Fitting a nanobody to barrier-to-autointegration factor-like protein

The surface this nanobody covers brings together the two ends of its target, barrier-to-autointegration factor-like protein from therian mammals. Helices near each terminus and their neighbouring loop residues present a mix of nonpolar and polar groups, and a loop from the middle of the chain adds positive charge. All structures and binding effects described here are computed, and none is measured.

Target sequence: MDHMSPRLRAFLSEPIGEKDVAWVDGISHELAINLVTKGFNKAYVLLGQFLLMHKREAEFQKWLICCCGATEFEARECSNCLKEWCSCFL

Starting nanobody: QVQLQESGGGLVQAGGSLRLSCAASGIAVSSARLAWYRQTPGKQRERIAIILTSGFTRYVDSVKGRFTISRDDAKNTMYLQMNSLIPEDTAVYYCNLRDESTDDEPDFWGRGTQVTVSS

Computed backbone of the complex, before any changes:
């Protein structure tokens, strides 16, 4: 309950809108640069990728690590952030 | 088999309070996204409160500060504490459980309980 990071709480507190990808929990500055380079500049684009993968966290995390350069920790935090967003808003 | 049973509805005067309960069987409430919806005749069912498996809660503006969603894992029951009720809160209230443990994420619904707020 009280383990939710401030960054995750902030992300869940409002609609996704036009937020940059760096707003998604777990995304470091370096990972954000990689994602932007690959065309994932907005949080909603990364959410779209998560949804295309059927919200399967393991597959999404593997893709984020292997194709975007995330650490295992970043991948878990990012997938949790997007999953929690879907639970909250969809 | 998942079943949800609401209770606690009824007639209350404006300014009053009610506590709705939703007893679940066939699934642990701690493993699911839970929500309360309400519906007035001729309108779409509106989600008014959610509680995530993480414990995060979110409310629509019209009930913020007056309604509180909670769960009791030991009793396998979700609650909606409704304070400072106004006539516009009159509706059928439904509990909703989404089982997020499977890819299908099926929704389960209670039968609903009527809440009527008189002036």
């Amino acid at each position: 309950m009280d383990h939710m990071s401030p960054r995750l709480r902030a992300f869940l507190s409002e609609p996704i809108g036009e937020k940059d990808v760096a707003w998604v929990d777990g995304i470091s500055h370096e990972l954000a640069i990689n994602l932007v380079t690959k065309g994932f500049n907005k949080a909603y684009v990364l959410l779209g990728q998560f949804l295309l993968m059927h919200k399967r966290e393991a597959e999404f995390q593997k893709w984020l690590i292997c194709c975007c350069g995330a650490t295992e920790f970043e991948a878990r935090e990012c997938s949790n952030c997007l999953k929690e967003w879907c639970s909250c808003f969809l | 088999q998942v079943q949800l049973q609401e209770s606690g509805g009824g007639l209350v005067q404006a300014g009053g309070s009610l506590r709705l309960s939703c007893a679940a069987s066939g699934i642990a409430v701690s493993s699911a996204r839970l929500a309360w919806y309400r519906q007035t005749p001729g309108k779409q069912r509106e989600r008014i409160a959610i509680i995530l498996t993480s414990g995060f809660t979110r409310y629509v503006d019209s009930v913020k500060g007056r309604f509180t969603i909670s769960r009791d894992d030991a009793k396998n029951t979700m609650y909606l504490q409704m304070n400072s009720l106004i006539p516009e809160d009159t509706a059928v209230y439904y509990c909703n459980l989404r089982d997020e443990s499977t890819d299908d994420e099926p929704d389960f619904w209670g039968r609903g309980t009527q809440v009527t707020v008189s002036s």

Residues are numbered sequentially along each chain, without an antibody numbering scheme. At the start, the binder's Ile50, Leu52, Phe56 and Arg58, all in the CDR2 loop, gather around target Cys88. Its Arg33, Arg47 and Arg98 hydrogen-bond to the backbone of the target's last residue, Leu90, while its Asp103 and Glu105 form salt bridges. This nanobody is the first working design, and each mutant is made from and compared with the working design of the moment.

1. What does p.Gly55Ser, which adds a small polar side chain to CDR2, do? Predicted affinity stays about level, and the mutation is left behind. The glycine only grazes target Met1, and serine finds no lasting partner. Binder Phe56 picks up a contact with target Arg9, to no evident benefit.

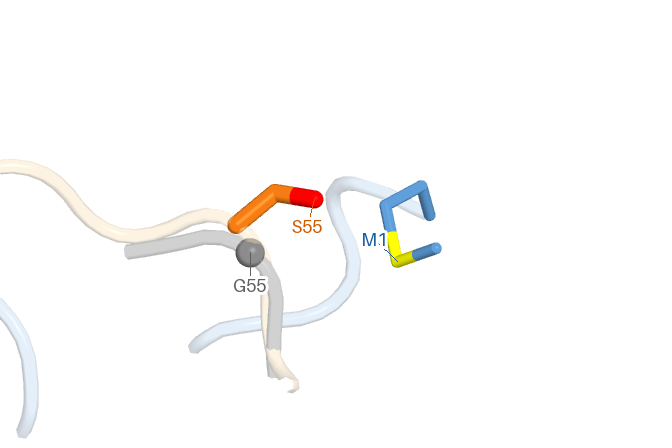
The p.Gly55Ser site near target Met1, with the old residue in gray, the new in orange and the target in blue. Here and below, any dashes link polar atoms that lie close in one sampled model; some don't hold up in repeat predictions, and the text doesn't count them.

2. How does the binder fare with p.Arg33Ile in CDR1 and p.Gly55Leu and p.Phe56Met in CDR2? It is predicted to bind far more weakly, and cannot be placed reliably on the target. Isoleucine lacks the side-chain hydrogen bond donors that arginine offers target Leu90, and methionine replaces a ring resting against target Met4, Leu12 and Cys88. Either loss, or the added leucine, could be responsible.

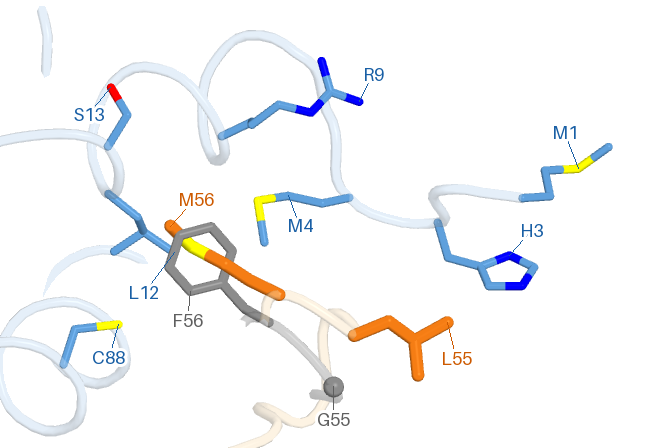
Mutations p.Phe56Met and p.Gly55Leu, with target residues including Met4, Leu12 and Cys88.

3. What if p.Leu52Phe puts an aromatic ring into CDR2? Predicted affinity falls steeply. Leucine lies against target Ser87 and Cys88, whereas the mutant has no dependable binding arrangement. Both side chains are hydrophobic, so the likely trouble is fitting a broad, rigid ring so close to the helix.

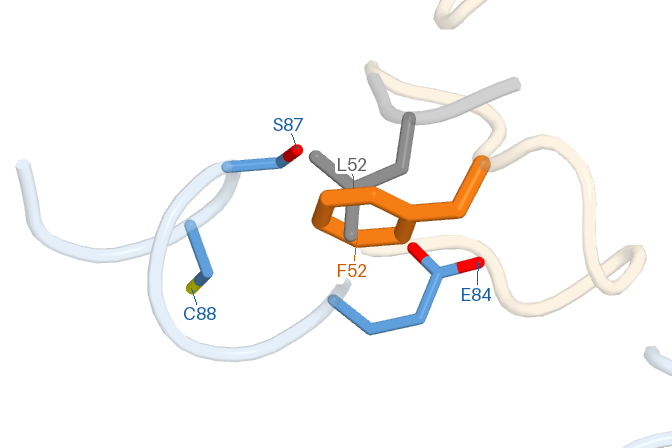
The p.Leu52Phe site beside target Glu84, Ser87 and Cys88.

4. What follows from reversing a CDR3 charge with p.Asp103Arg? The mutant is expected to bind about as well, and the working design stands. Aspartate's salt bridge to target Arg56 gives way to contact between two positive side chains, and binder Glu105 loses its bridge to target Lys83. Arginines can lie together despite their charge, and that packing, along with a new contact from binder Phe56 to target Arg9, may compensate.

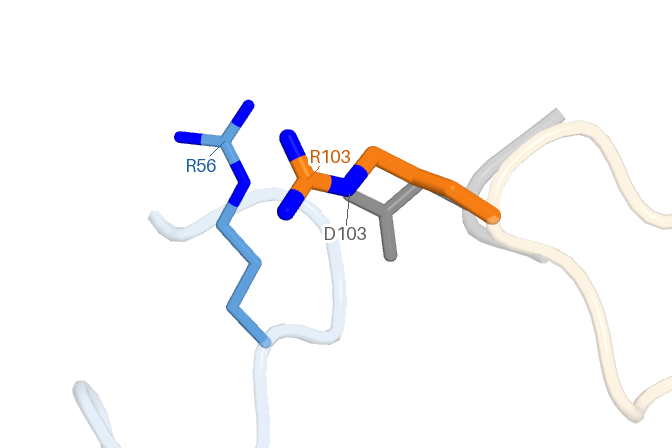
Mutation p.Asp103Arg next to target Arg56.

5. Where do p.Phe56Val and p.Arg58Tyr in CDR2, joined by p.Asp103Gln in CDR3, lead? They give a much weaker predicted binder with no trustworthy placement. Valine has less reach than the ring it replaces, tyrosine removes the arginine that hydrogen-bonds to the backbone of target Ser13, and glutamine cannot form a salt bridge. Since position 103 tolerates even charge reversal, the CDR2 mutations are the likelier cause.

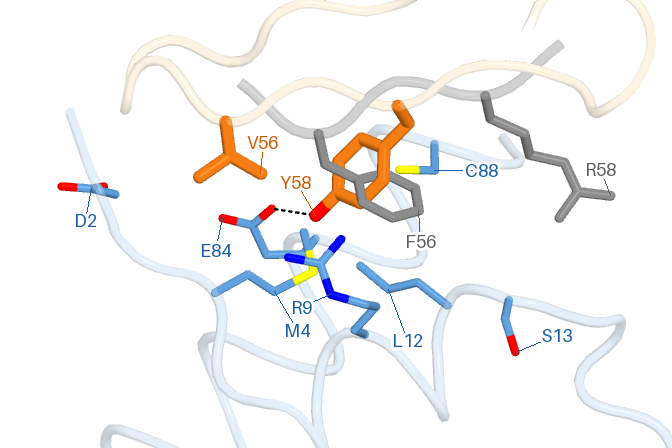
Mutations p.Arg58Tyr and p.Phe56Val, shown with target Met4, Leu12, Ser13 and Cys88.

6. Does p.Asp103Glu, which lengthens the CDR3 acid by one carbon, make a difference? Predicted affinity rises, and this mutant becomes the working design. Both acids form a salt bridge with target Arg56, so the contacts alone do not explain the gain. The longer chain may meet its partner with less strain.

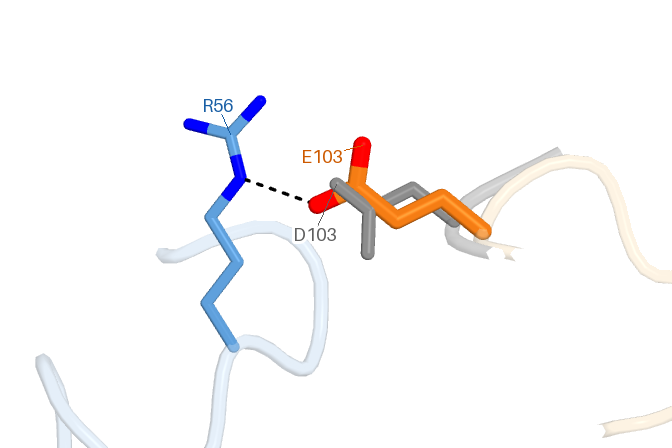
Mutation p.Asp103Glu next to target Arg56.

7. What happens when p.Arg33Gly in CDR1 accompanies p.Ile50Val and p.Ser54Gly in CDR2? Binding is predicted to be far weaker, and the mutant's position on the target is uncertain. Glycine at 33 gives up hydrogen bonds to the backbone of target Ser87 and Leu90, and valine offers less surface to target Cys88. Binder Ser54 only skims the target here, though new glycines may also loosen the loops. These effects cannot be separated.

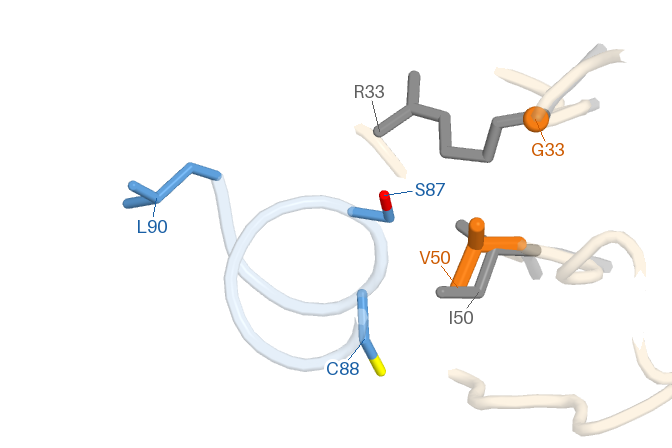
Mutations p.Ile50Val and p.Arg33Gly with target Ser87, Cys88 and Leu90.

8. How does p.Leu52Ile, which moves a branch within a CDR2 side chain, turn out? The mutant is predicted to bind more tightly and is carried forward. Isoleucine keeps leucine's contacts with target Ser87 and Cys88 and also reaches Glu84, suggesting that its shape follows the helix more closely. The gain comes even though binder Arg33 and Arg47 lose hydrogen bonds to the backbone of target Leu90 and Cys88, respectively.

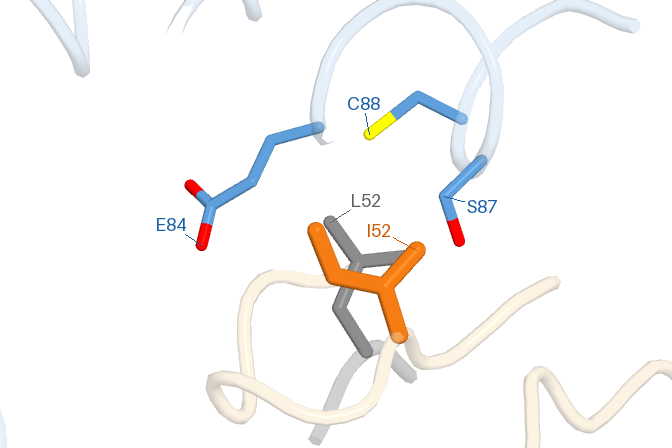
The p.Leu52Ile site beside target Glu84, Ser87 and Cys88.

9. What comes of a mutation in each CDR: p.Arg33Lys, p.Ile50Val and p.Glu103Phe? Predicted affinity falls sharply. Lysine keeps arginine's contacts with target Ser87 and adds a hydrogen bond to the Leu90 backbone. Valine, however, scarcely reaches target Cys88, and phenylalanine trades the salt bridge with target Arg56 for contact with His54. These last two mutations look more costly, although neither is tested alone.

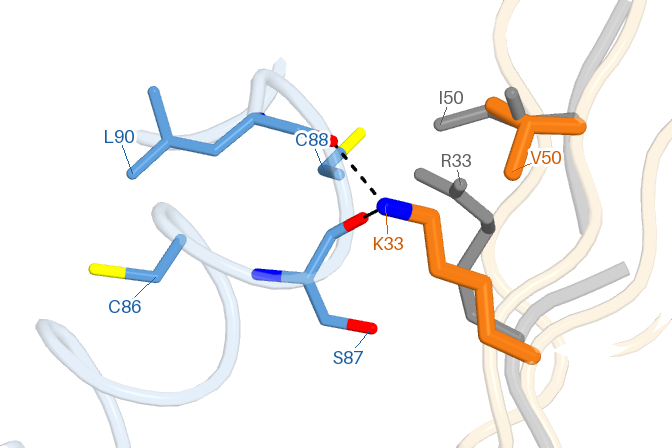
Mutations p.Arg33Lys and p.Ile50Val with target Cys86, Ser87, Cys88 and Leu90.

10. What is the effect of a polar ring in CDR2, through p.Ile52His? This is expected to be a far weaker binder. Isoleucine's fit along target Glu84, Ser87 and Cys88 gives way to no credible arrangement. Taken with the phenylalanine mutant, this suggests that the site suits a branched aliphatic chain better than a ring.

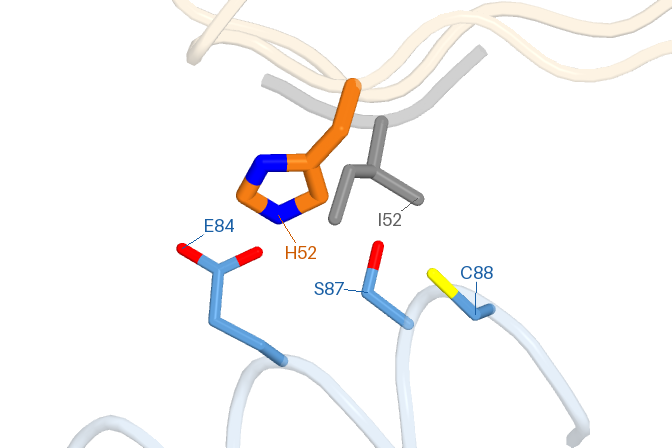
The p.Ile52His site beside target Glu84, Ser87 and Cys88.

11. How do p.Gly55Arg and p.Phe56Trp in CDR2 combine with p.Arg98Gln in CDR3? Predicted affinity falls a long way, with no reliable model of the complex. Tryptophan may be too large for the space among target Met4, Leu12 and Cys88, and glutamine may miss arginine's hydrogen bond to target Leu90. Binder Gly55 has no stable contact to lose, but replacing it could reshape the loop.

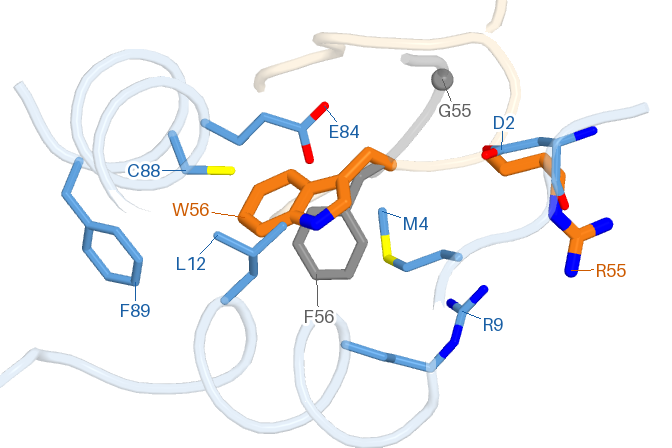
Mutations p.Phe56Trp and p.Gly55Arg, overlaid on the working design's pose, with target Met4, Arg9, Leu12 and Cys88.

12. What about p.Ile50Leu and p.Arg58Leu in CDR2, with p.Asp107Glu in CDR3? The mutant is expected to be a stronger binder, and all three enter the working design. Binder Leu50 stays against target Cys88, while binder Leu58 keeps arginine's contacts with target Cys88 and Phe89 and adds Ser13. Neither acid at 107 holds a contact. Binder Arg33 lets go of target Ser87, and binder Arg47 shifts its hydrogen bond from target Leu90 to Cys88. Improved nonpolar packing is plausible, but no single mutation can take the credit.

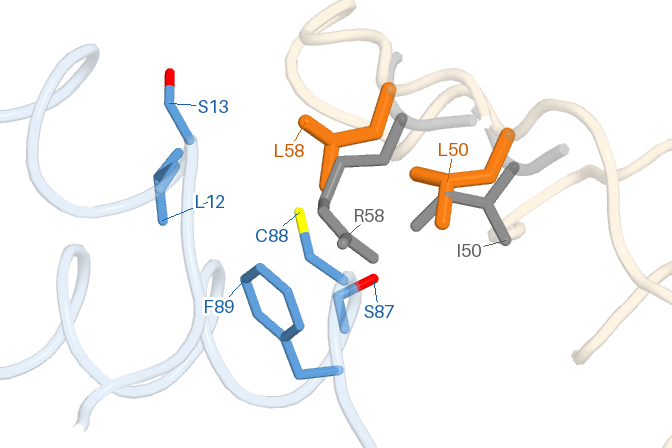
Mutations p.Arg58Leu and p.Ile50Leu, with target residues including Ser13, Cys88 and Phe89.

13. What does p.Phe56Gln do on its own in CDR2? The mutant is predicted to bind much more weakly. Phenylalanine now touches target Met4, Arg9, Leu12 and Cys88, spanning both ends of the chain, while glutamine retains only Met4 and Leu12. A flexible amide seems a poor substitute for that broad nonpolar face.

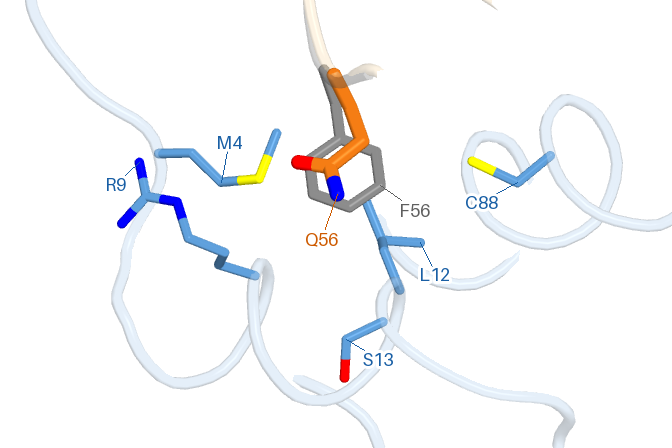
Mutation p.Phe56Gln among target Met4, Arg9, Leu12, Ser13 and Cys88.

14. How does adding a positive charge to CDR2 with p.Ser54Lys play out? Predicted affinity falls. Serine hydrogen-bonds to target Glu84, whereas lysine forms a salt bridge with it, lies against it and Met4, and hydrogen-bonds to target Asn80. Meanwhile, binder Ile52 loses touch with target Glu84. That loss, or the cost of immobilising lysine and stripping its water, may outweigh the new contacts.

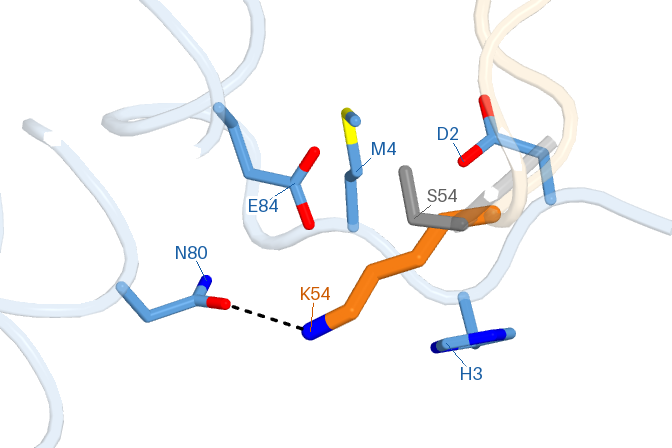
Mutation p.Ser54Lys, with target residues including Met4, Asn80 and Glu84.

15. What if p.Leu58Arg restores the original residue at this CDR2 position? Predicted affinity is essentially unchanged, so leucine stays. Arginine also rests against target Cys88 and Phe89, and it hydrogen-bonds to the backbone of target Leu12 and Ser13. Since either residue serves, the gain in mutant 12 probably owes more to binder Leu50, Glu107 or both.

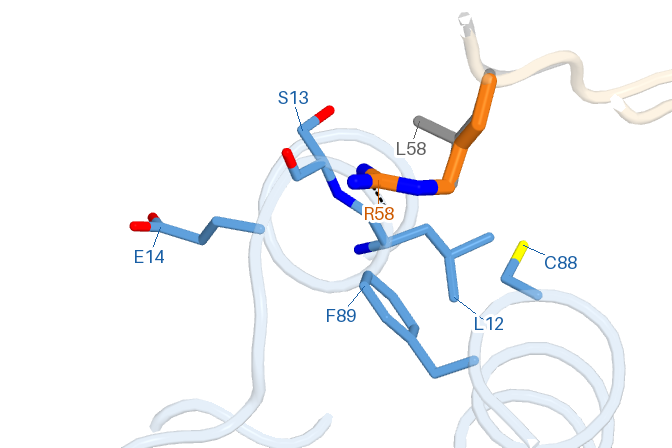
Mutation p.Leu58Arg with target Leu12, Ser13, Glu14, Cys88 and Phe89.

16. How does an aliphatic side chain compare with the CDR2 ring, in p.Phe56Leu? A far weaker binder is expected. Like glutamine, leucine keeps target Met4 and Leu12 but loses Arg9 and Cys88, and binder Leu58 also parts from target Phe89. Hydrophobicity alone appears insufficient without the ring's reach and shape.

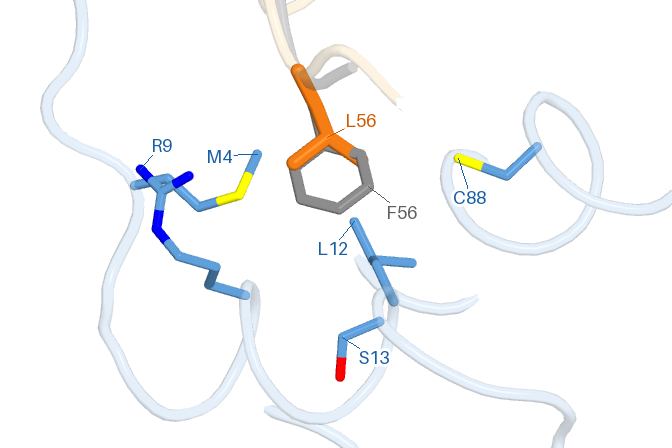
Mutation p.Phe56Leu among target Met4, Arg9, Leu12, Ser13 and Cys88.

17. What results from p.Leu50Phe and p.Phe56Tyr in CDR2, plus p.Glu105Gly in CDR3? Predicted affinity falls heavily, and no convincing placement emerges. Phenylalanine may crowd target Cys88, tyrosine brings a hydroxyl to a largely nonpolar patch, and glycine removes a salt bridge to target Lys55. Any of these could contribute.

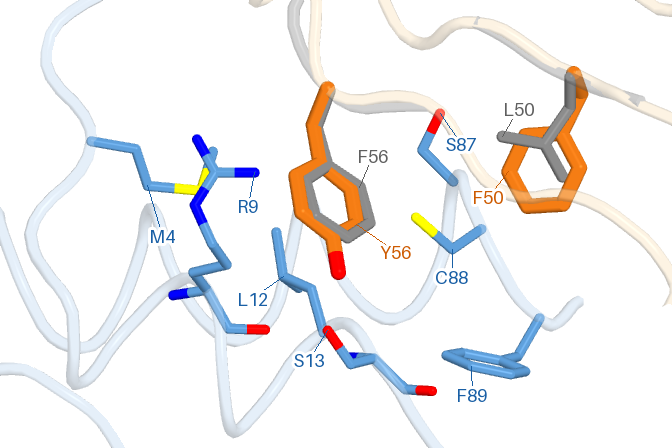
Mutations p.Phe56Tyr and p.Leu50Phe, overlaid on the working design's pose, with target Met4, Leu12, Cys88 and Phe89.

The best design overall is mutant 12, which carries p.Ile50Leu, p.Leu52Ile, p.Arg58Leu, p.Asp103Glu and p.Asp107Glu. It is predicted to bind far more tightly than the starting nanobody, and its interface is modelled with confidence.

Final sequence: QVQLQESGGGLVQAGGSLRLSCAASGIAVSSARLAWYRQTPGKQRERIALIITSGFTLYVDSVKGRFTISRDDAKNTMYLQMNSLIPEDTAVYYCNLRDESTEDEPEFWGRGTQVTVSS

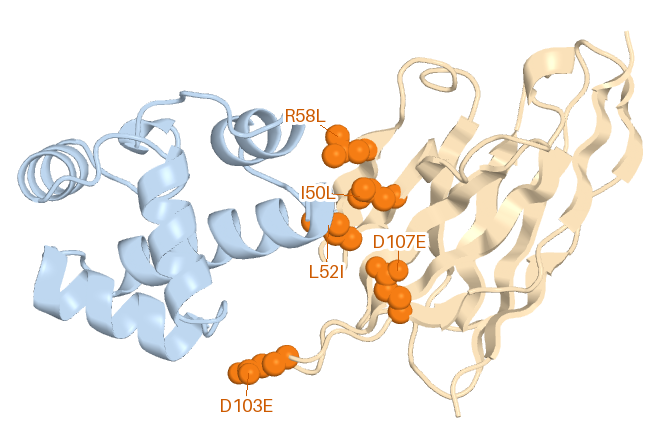
The whole final complex, with the target in pale blue, the binder in pale orange and side chains that differ from the start as orange spheres.

The predictions favor a closely fitted, mostly nonpolar CDR2 around target Cys88. Binder position 56 is best served by phenylalanine, which links that cysteine to target Met4, Arg9 and Leu12. Position 52 prefers isoleucine, position 50 does well with leucine, though only tested in combination, and position 58 accepts leucine or arginine.

Around this core, the favored design keeps polar contacts: binder Ser54 with target Glu84, binder Glu100 with target Ser87, and binder Arg47 and Arg98 with the target's C-terminal backbone. Its glutamates at 103 and 105 pair with target Arg56 and Lys55. Glutamate is preferred at 103, although charge alone does not explain why.

The predictions argue against rings at binder position 52, smaller side chains at 56 and lysine at 54. Mutants with valine or phenylalanine at 50, larger rings at 56, or replacements for Arg33 also fare badly, but always alongside other mutations, so those warnings are less certain.